# Mutating a nanobody against a DUF503 protein

The target is a DUF503 domain-containing protein from Actinomycetota. The site combines a helix, the loop after it and an adjoining strand, with a few residues from neighboring segments.

Target sequence: MYTATAVFDLLLPGDSRSLKAKRSYVRPIVAALRRFDVSAAEVGALDLHGRAEIGVAVVAAEAAHAGEVLDSCERLMAGRPEVELLSVRRRWYGDDD

Starting nanobody: EVQLVESGGGLVQPGGSLRLSCAASGFDFKNTYMSWVRQAPGKGLEWVATIGPYGIFIDYVDSVKGRFTISRDNAKKSLYLQMNSLRAEDTAVYYCAKGKLRFRRFEYRGQGTLVTVSS

Backbone model:
Amino acid sequence: MYTATAVFDLLLPGDSRSLKAKRSYVRPIVAALRRFDVSAAEVGALDLHGRAEIGVAVVAAEAAHAGEVLDSCERLMAGRPEVELLSVRRRWYGDDD
Amino acid sequence: EVQLVESGGGLVQPGGSLRLSCAASGFDFKNTYMSWVRQAPGKGLEWVATIGPYGIFIDYVDSVKGRFTISRDNAKKSLYLQMNSLRAEDTAVYYCAKGKLRFRRFEYRGQGTLVTVSS
């Protein structure tokens, strides 16, 4: 069993000036990621209205498949016109790791 | 602190080639999206190309597709732009920038390197 995670560091639009406005950008992103059968949530910068850190996690029988799922998540994030994708940090966990 | 230093600009004839470099420090370069942007004389900033940290995202503005190649070396914390088949319209100051910049927001960029394409 392999587990893989990624954290996407986002810069939100200039009109994201409250936590309520931030949720209007973040909630659709998290929902879209979940369509890849990953666990997805905002995991950092929670008190900042201009930034968001979105985490995903996936389990797979093969490391290559987990990697493909994360690649799909990154393509989705990189293609969104309303936010800037600043960085992506991936981590891997094996059965005996 | 974030530092970005561009180099490799110069004067070149139409059809010529240049390779731009950007030395990066002060941030986690290997996990960071990087872009090239340019500013022609008297014009606003134009996004040119973006490269992701894992090699799955590379994109270019239409006017440079097939002529320009963005690349990176994570060990050297360096970003590159190979520019072939240069045209007069490519004349600009070129900046490297942190982030994926289709949305025209620049948090950090260097001082730029001038590229002049002229007969």

Numbering is sequential along each chain, and residues belong to the binder unless identified as the target's. Every structure and every effect on binding described here comes from computation, not experiment.

In the starting nanobody, the first working design, N31, Y33 and K100 form backbone hydrogen bonds with target strand residues V88, L86 and L85. CDR2 spans that strand and the helix, while CDR3 reaches around target E84.

## Design 1: N31D and Y54T

The complex bearing N31D and Y54T is predicted to be looser than with the working design. N31 in CDR1 normally rests against target V88 and R89, while Y54 in CDR2 lies against target V88 and R90 and hydrogen-bonds to their backbone. The mutant cannot be placed reliably, and this pair alone cannot separate the two effects.

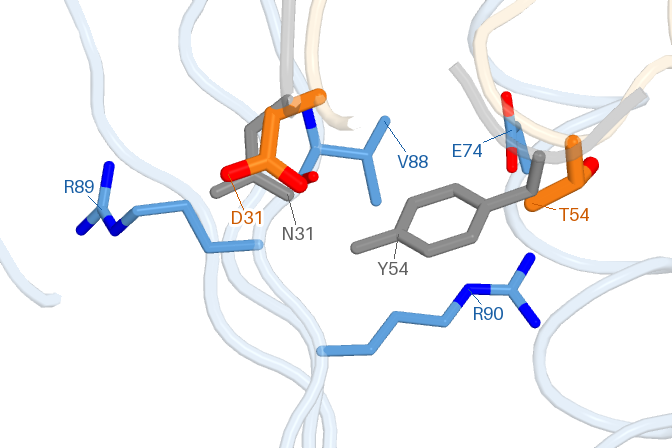
N31D and Y54T near target V88, R89 and R90, with old side chains gray, new ones orange and target residues blue. These views use one predicted model apiece and draw its polar contacts as dashes; the text follows the consensus of the predictions, so the two can differ.

## Design 2: N31D

The model says N31D alone leaves the interface about as strong. Aspartate keeps the backbone bond to target V88 and still touches target R89. Packing against target V88 is lost, along with some contacts elsewhere, including the E107 salt bridge to target R51. This points to Y54T as the likelier cause of the previous loss.

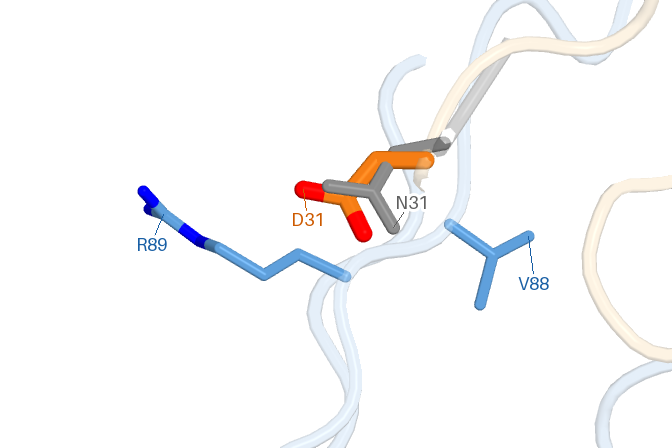
N31D beside target V88 and R89.

## Design 3: N31G and Y33W

N31G with Y33W is expected to disfavor complex formation. In the working design, Y33 of CDR1 hydrogen-bonds to target E74 and sits among target A78, L85 and V88. No dependable structure emerges for the mutant. Tryptophan may crowd this space between helix and strand, or glycine may loosen the loop.

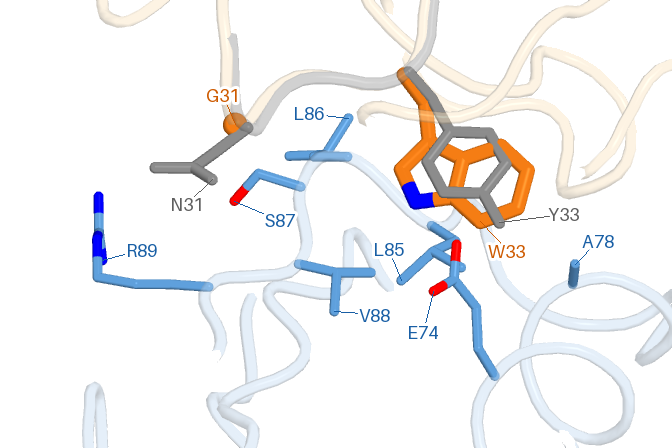
Y33W and N31G laid onto the earlier pose, near target E74, A78 and L85 through R89.

## Design 4: Y54D and F103H

According to the prediction, Y54D with F103H makes the binder worse at holding the target. Polar groups replace the tyrosine against target V88 and R90 and the CDR3 phenylalanine against target P81, V83 and E84. Either could cost nonpolar packing, but the mutant's placement is too uncertain to tell.

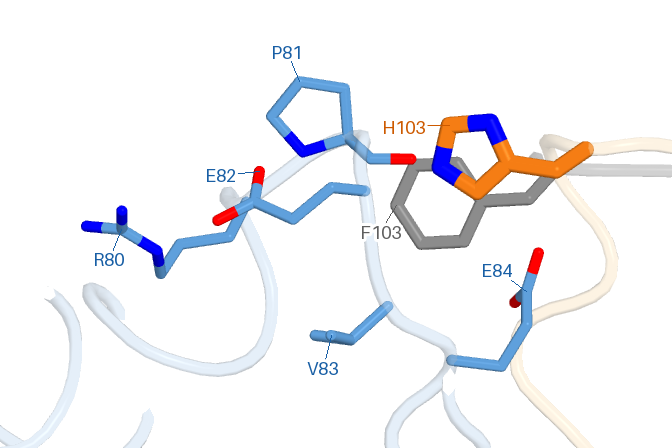
F103H beside target R80 through E84.

## Design 5: F103N

With F103N, the modelled complex is likely no tighter or looser than before. Asparagine gives up the ring's packing on target P81, V83 and E84 but retains its backbone hydrogen bond to that glutamate. The ring appears dispensable here.

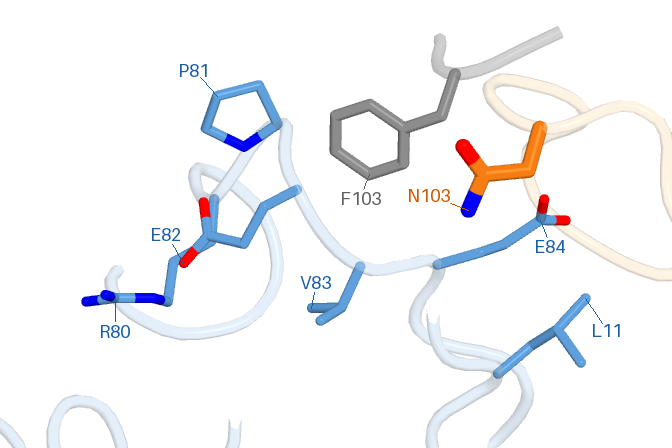
F103N near target L11 and R80 through E84.

## Design 6: F103Q and E107P

The model says F103Q with E107P leaves interface strength essentially unchanged. Glutamine likewise keeps only the backbone bond to target E84, and proline, further along CDR3, removes the salt bridge to target R51. That charge pair seems to add little, as is common when water competes for the charges.

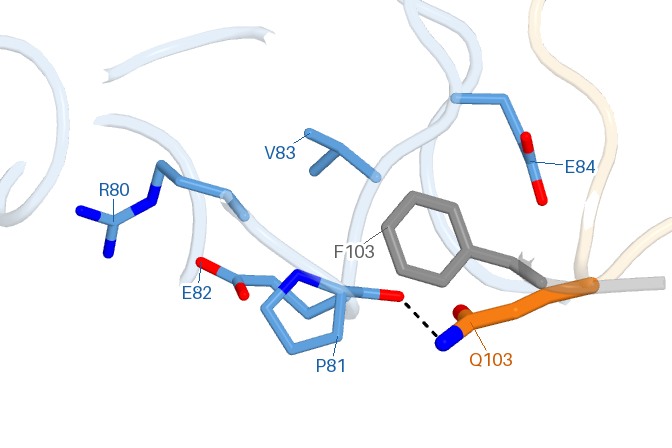
F103Q beside target R80 through E84.

## Design 7: F103A and R105Y

F103A with R105Y is expected to leave complex formation unaffected. Alanine makes no lasting contact, even to target E84. Tyrosine at CDR3 position 105 leans on target L11 as arginine does, but lacks its hydrogen bond to the target L12 backbone. Neither bond looks essential.

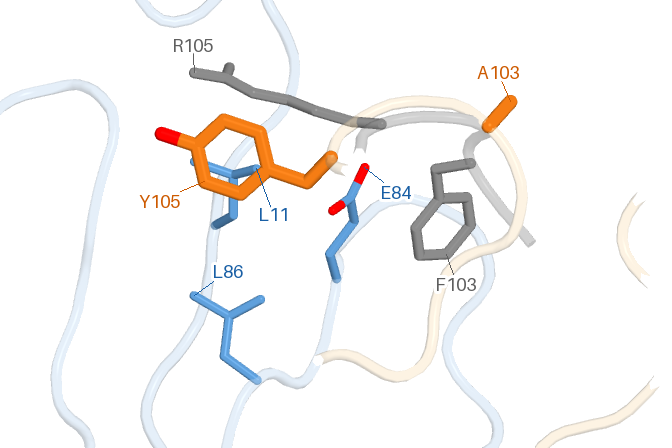
R105Y and F103A near target L11, E84 and L86, with the old binder laid onto the new pose.

## Design 8: R105K

According to the prediction, R105K makes the binder no better or worse at holding the target. Lysine preserves the charge but lets go of target L11 and L12, and the E107 salt bridge disappears. Neighboring R104 now meets target L11, which may compensate.

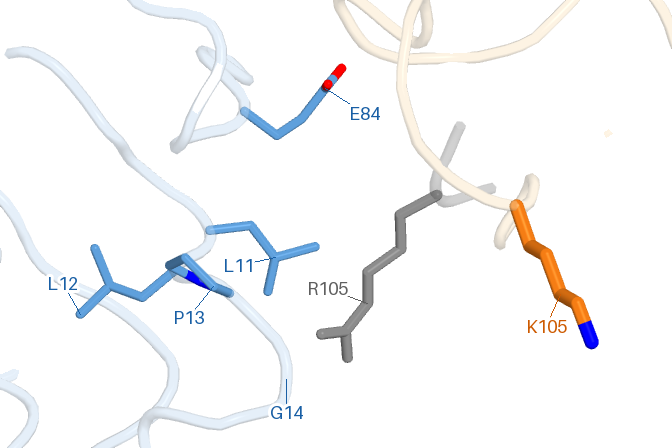
R105K near target L11 through G14 and E84.

## Design 9: Y54L and G99L

The complex bearing Y54L and G99L is predicted to be looser than with the working design, which is still the starting nanobody. Leucine lacks the hydroxyl that Y54 can offer the backbone of target V88 and R90. G99 in CDR3 only grazes target E84 through L86, where a larger residue might not fit. Without a trustworthy mutant structure, both explanations remain open.

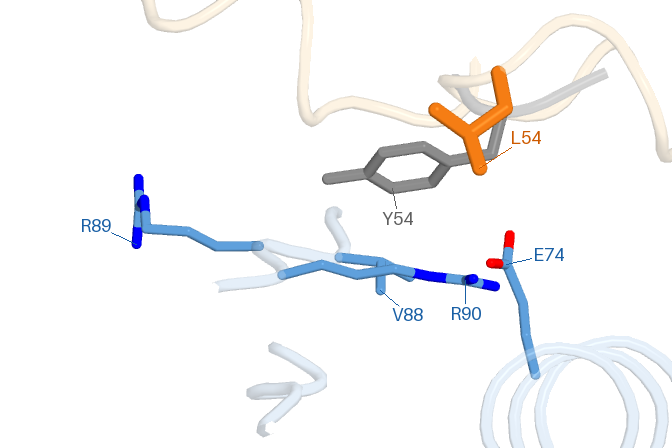
Y54L laid onto the earlier pose, near target E74 and V88 through R90.

## Design 10: F57I

The model says F57I strengthens the interface. Phenylalanine at this CDR2 position touches only A78 on the target helix, whereas isoleucine reaches both target A78 and R75. A compact branched side chain may fit the helix surface better than a flat ring. The gain comes although Y33 stops packing against target E74, A78 and V88. F57I enters the working design.

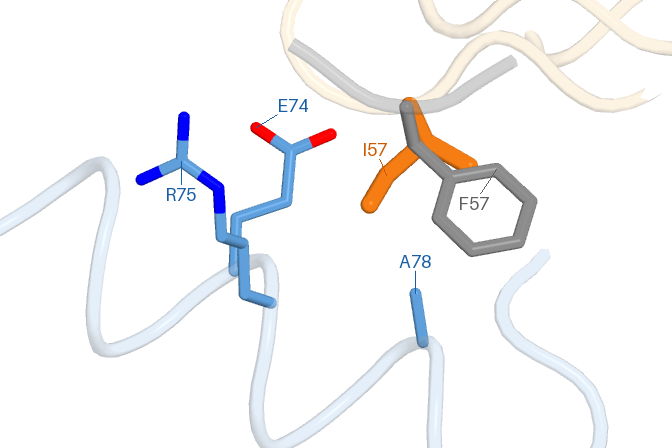
F57I beside target E74, R75 and A78.

## Design 11: T32Y

T32Y is expected to favor complex formation. Threonine in CDR1 scarcely reaches target L86 and S87, while tyrosine lies against both. Covering more of the strand, including a nonpolar leucine, plausibly explains the gain. The working design now carries T32Y and F57I.

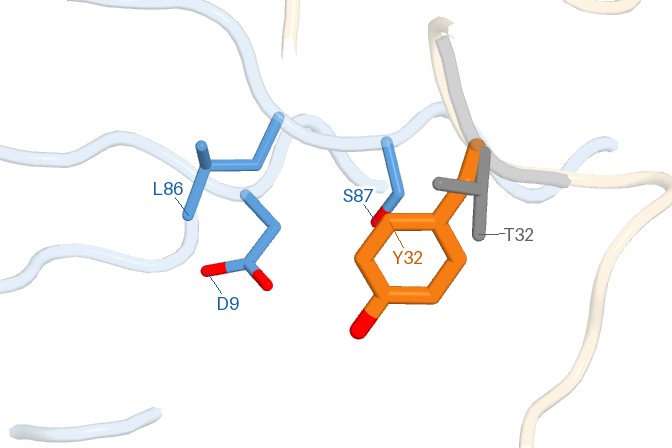
T32Y near target D9, L86 and S87.

## Design 12: Y32F and Y54G

According to the prediction, Y32F with Y54G makes the binder far worse at holding the target. Phenylalanine keeps target S87 but loses target L86, and glycine retains none of Y54's contacts with target V88 and R90. I56 also loses target R75, and K100 its packing on target L85. Removing a whole side chain is the more drastic change, though neither mutation is isolated.

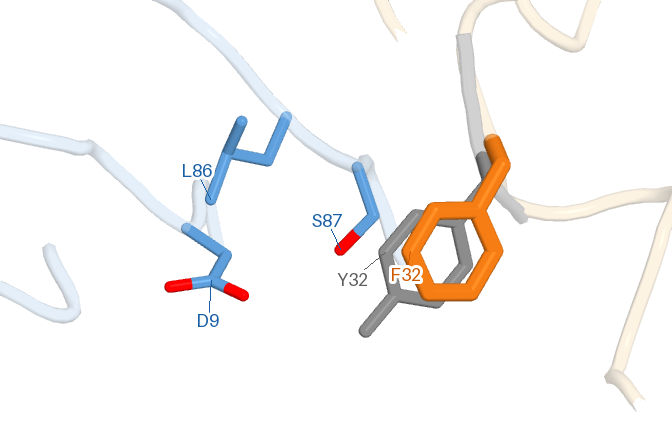
Y32F near target D9, L86 and S87.

## Design 13: Y33H

The complex bearing Y33H is predicted to be much looser than with the working design. There, Y33 hydrogen-bonds to target E74, touches target L85 and pairs with the target L86 backbone. The mutant's binding geometry is unresolved. Histidine may be too short to replace the hydroxyl's bond and too polar to sit well against leucine.

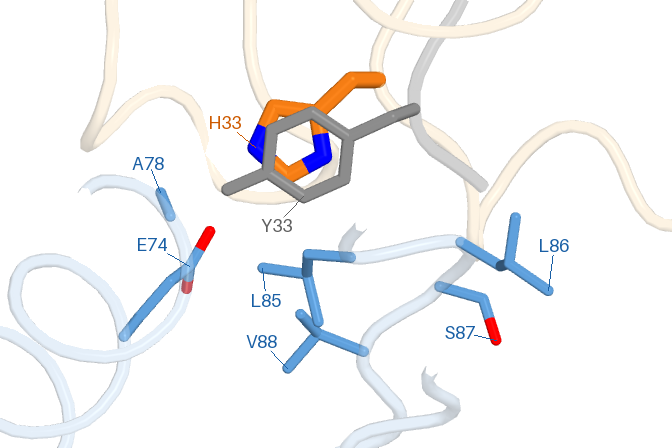
Y33H among target E74, A78 and L85 through V88.

## Design 14: I56Q and L101Y

The model says I56Q with L101Y greatly weakens the interface. I56 in CDR2 normally lies along target helix residues D71, E74 and R75, while L101 in CDR3 bonds through its backbone to target E84. Glutamine may pack less well, or tyrosine may disturb CDR3, but there is no reliable structure to decide between them.

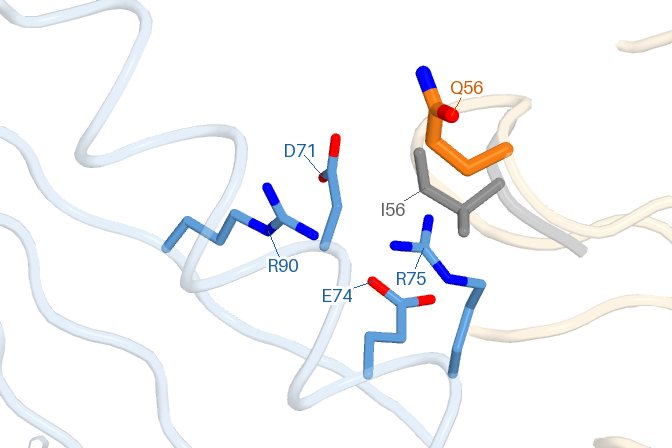
I56Q near target D71, E74, R75 and R90.

## Design 15: Y54D

Y54D alone is expected to strongly disfavor complex formation. The mutant finds no convincing placement, despite putting a negative charge near target R90. Tyrosine's contacts with target V88 and R90 are packing and hydrogen bonds to the backbone, so the position probably needs reach and a hydrogen-bond donor, both of which aspartate lacks.

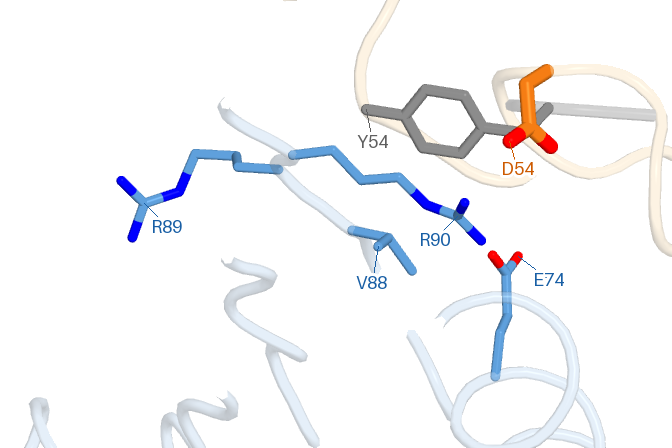
Y54D near target E74 and V88 through R90.

## Design 16: P53Y

According to the prediction, P53Y makes the binder much worse at holding the target. P53 in CDR2 rests on target V88, immediately before Y54. The new contacts are uncertain, but tyrosine could crowd the strand or relax a loop shape that proline maintains.

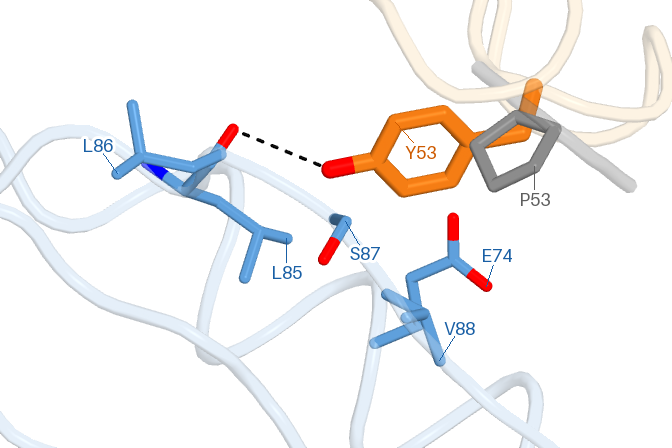
P53Y near target E74 and L85 through V88.

## Design 17: P53A

With P53A, the modelled complex is likely far looser than with the working design, and again has no well-defined arrangement. Since a small replacement also fails, crowding cannot be the whole explanation. Proline's backbone restraint, or its particular fit against target V88, suits both results.

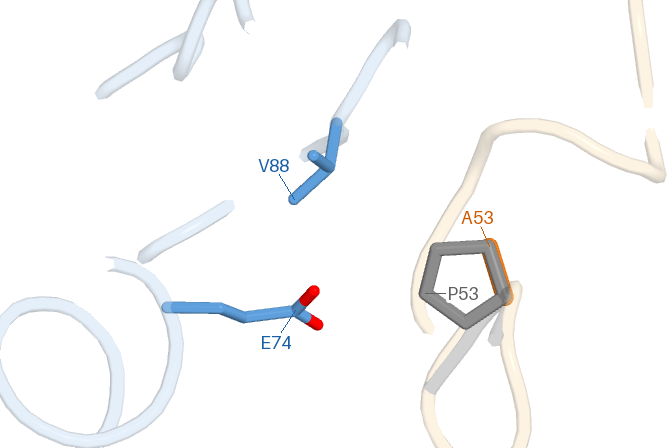
P53A near target E74 and V88.

## Design 18: Y33R and I56R

The model says Y33R with I56R sharply weakens the interface. Y33 contacts target E74, and I56 both target D71 and E74, yet arginines facing these acids yield no credible pose. Burying long, charged side chains may cost more than salt bridges could repay. The share of each mutation is unknown.

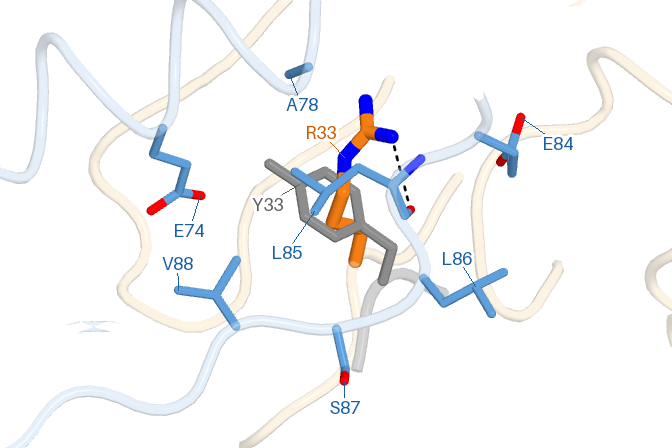
Y33R among target E74, A78 and E84 through V88.

## Design 19: Y32A and Y33V

Y32A with Y33V is expected to strongly favor complex formation. Alanine only brushes target L86 and S87, giving up tyrosine's packing. Valine loses the hydrogen bond to target E74, but keeps the backbone pairing with target L86 and now packs against both target L85 and L86.

Elsewhere, I57 gains contact with target E74, K98 meets target L86, and R102 hydrogen-bonds to the target R80 backbone. K100 loses its bond to target A78 and its packing on target L85. Valine is nonpolar and suits a strand, and removing two bulky rings may let the loops settle closer. Neither mutation is tested alone, so the gain belongs to the pair, and both are kept.

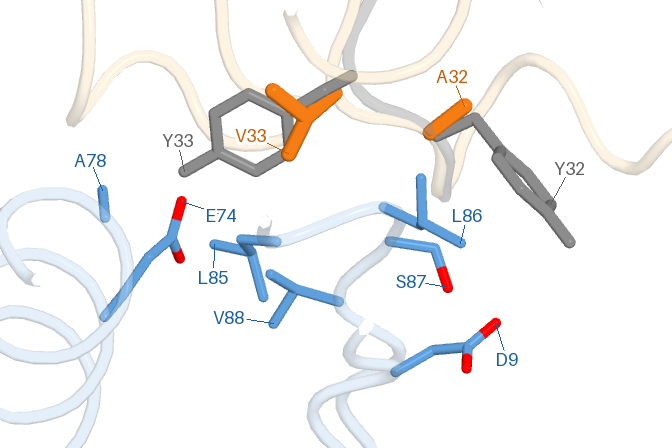
Y33V and Y32A near target D9, E74, A78 and L85 through V88.

## T32A, Y33V and F57I together

The best design overall carries these three mutations and is predicted to bind far better than the starting nanobody, with a confidently modelled interface.

Final sequence: EVQLVESGGGLVQPGGSLRLSCAASGFDFKNAVMSWVRQAPGKGLEWVATIGPYGIIIDYVDSVKGRFTISRDNAKKSLYLQMNSLRAEDTAVYYCAKGKLRFRRFEYRGQGTLVTVSS

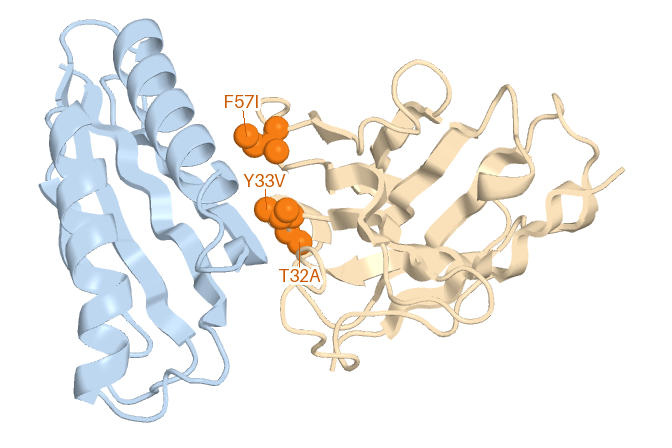
The final complex, with the target pale blue, the binder pale orange and the side chains of A32, V33 and I57 as orange spheres.

## What this target wants from a binder

The predictions favor backbone pairing with the target strand, from binder positions 31 and 33 to target V88 and L86, supported by compact nonpolar packing. Position 31 accepts asparagine or aspartate. Valine at 33 with alanine at 32 does best, although tyrosine at 32 improves on threonine while 33 is tyrosine.

In CDR2, they favor proline at 53 against target V88, tyrosine at 54 reaching the backbone of target V88 and R90, and isoleucine at 56 and 57 along the helix. The case for I56 rests only on paired mutations.

In the final model, CDR3 holds target E84 through the backbone of residues 100 to 102. Positions 103, 105 and 107 tolerate several substitutions without gain in the starting nanobody, though that is untested in the final arrangement, where F103 also covers target L11 through P13.

The predictions argue against replacing P53 or Y54 and against histidine at 33. On the weaker evidence of paired mutations, they also discourage tryptophan or arginine at 33, polar or charged residues at 56, and added bulk at 99 or 101. A nearby opposite charge on the target is not enough reason to give up a well-packed side chain.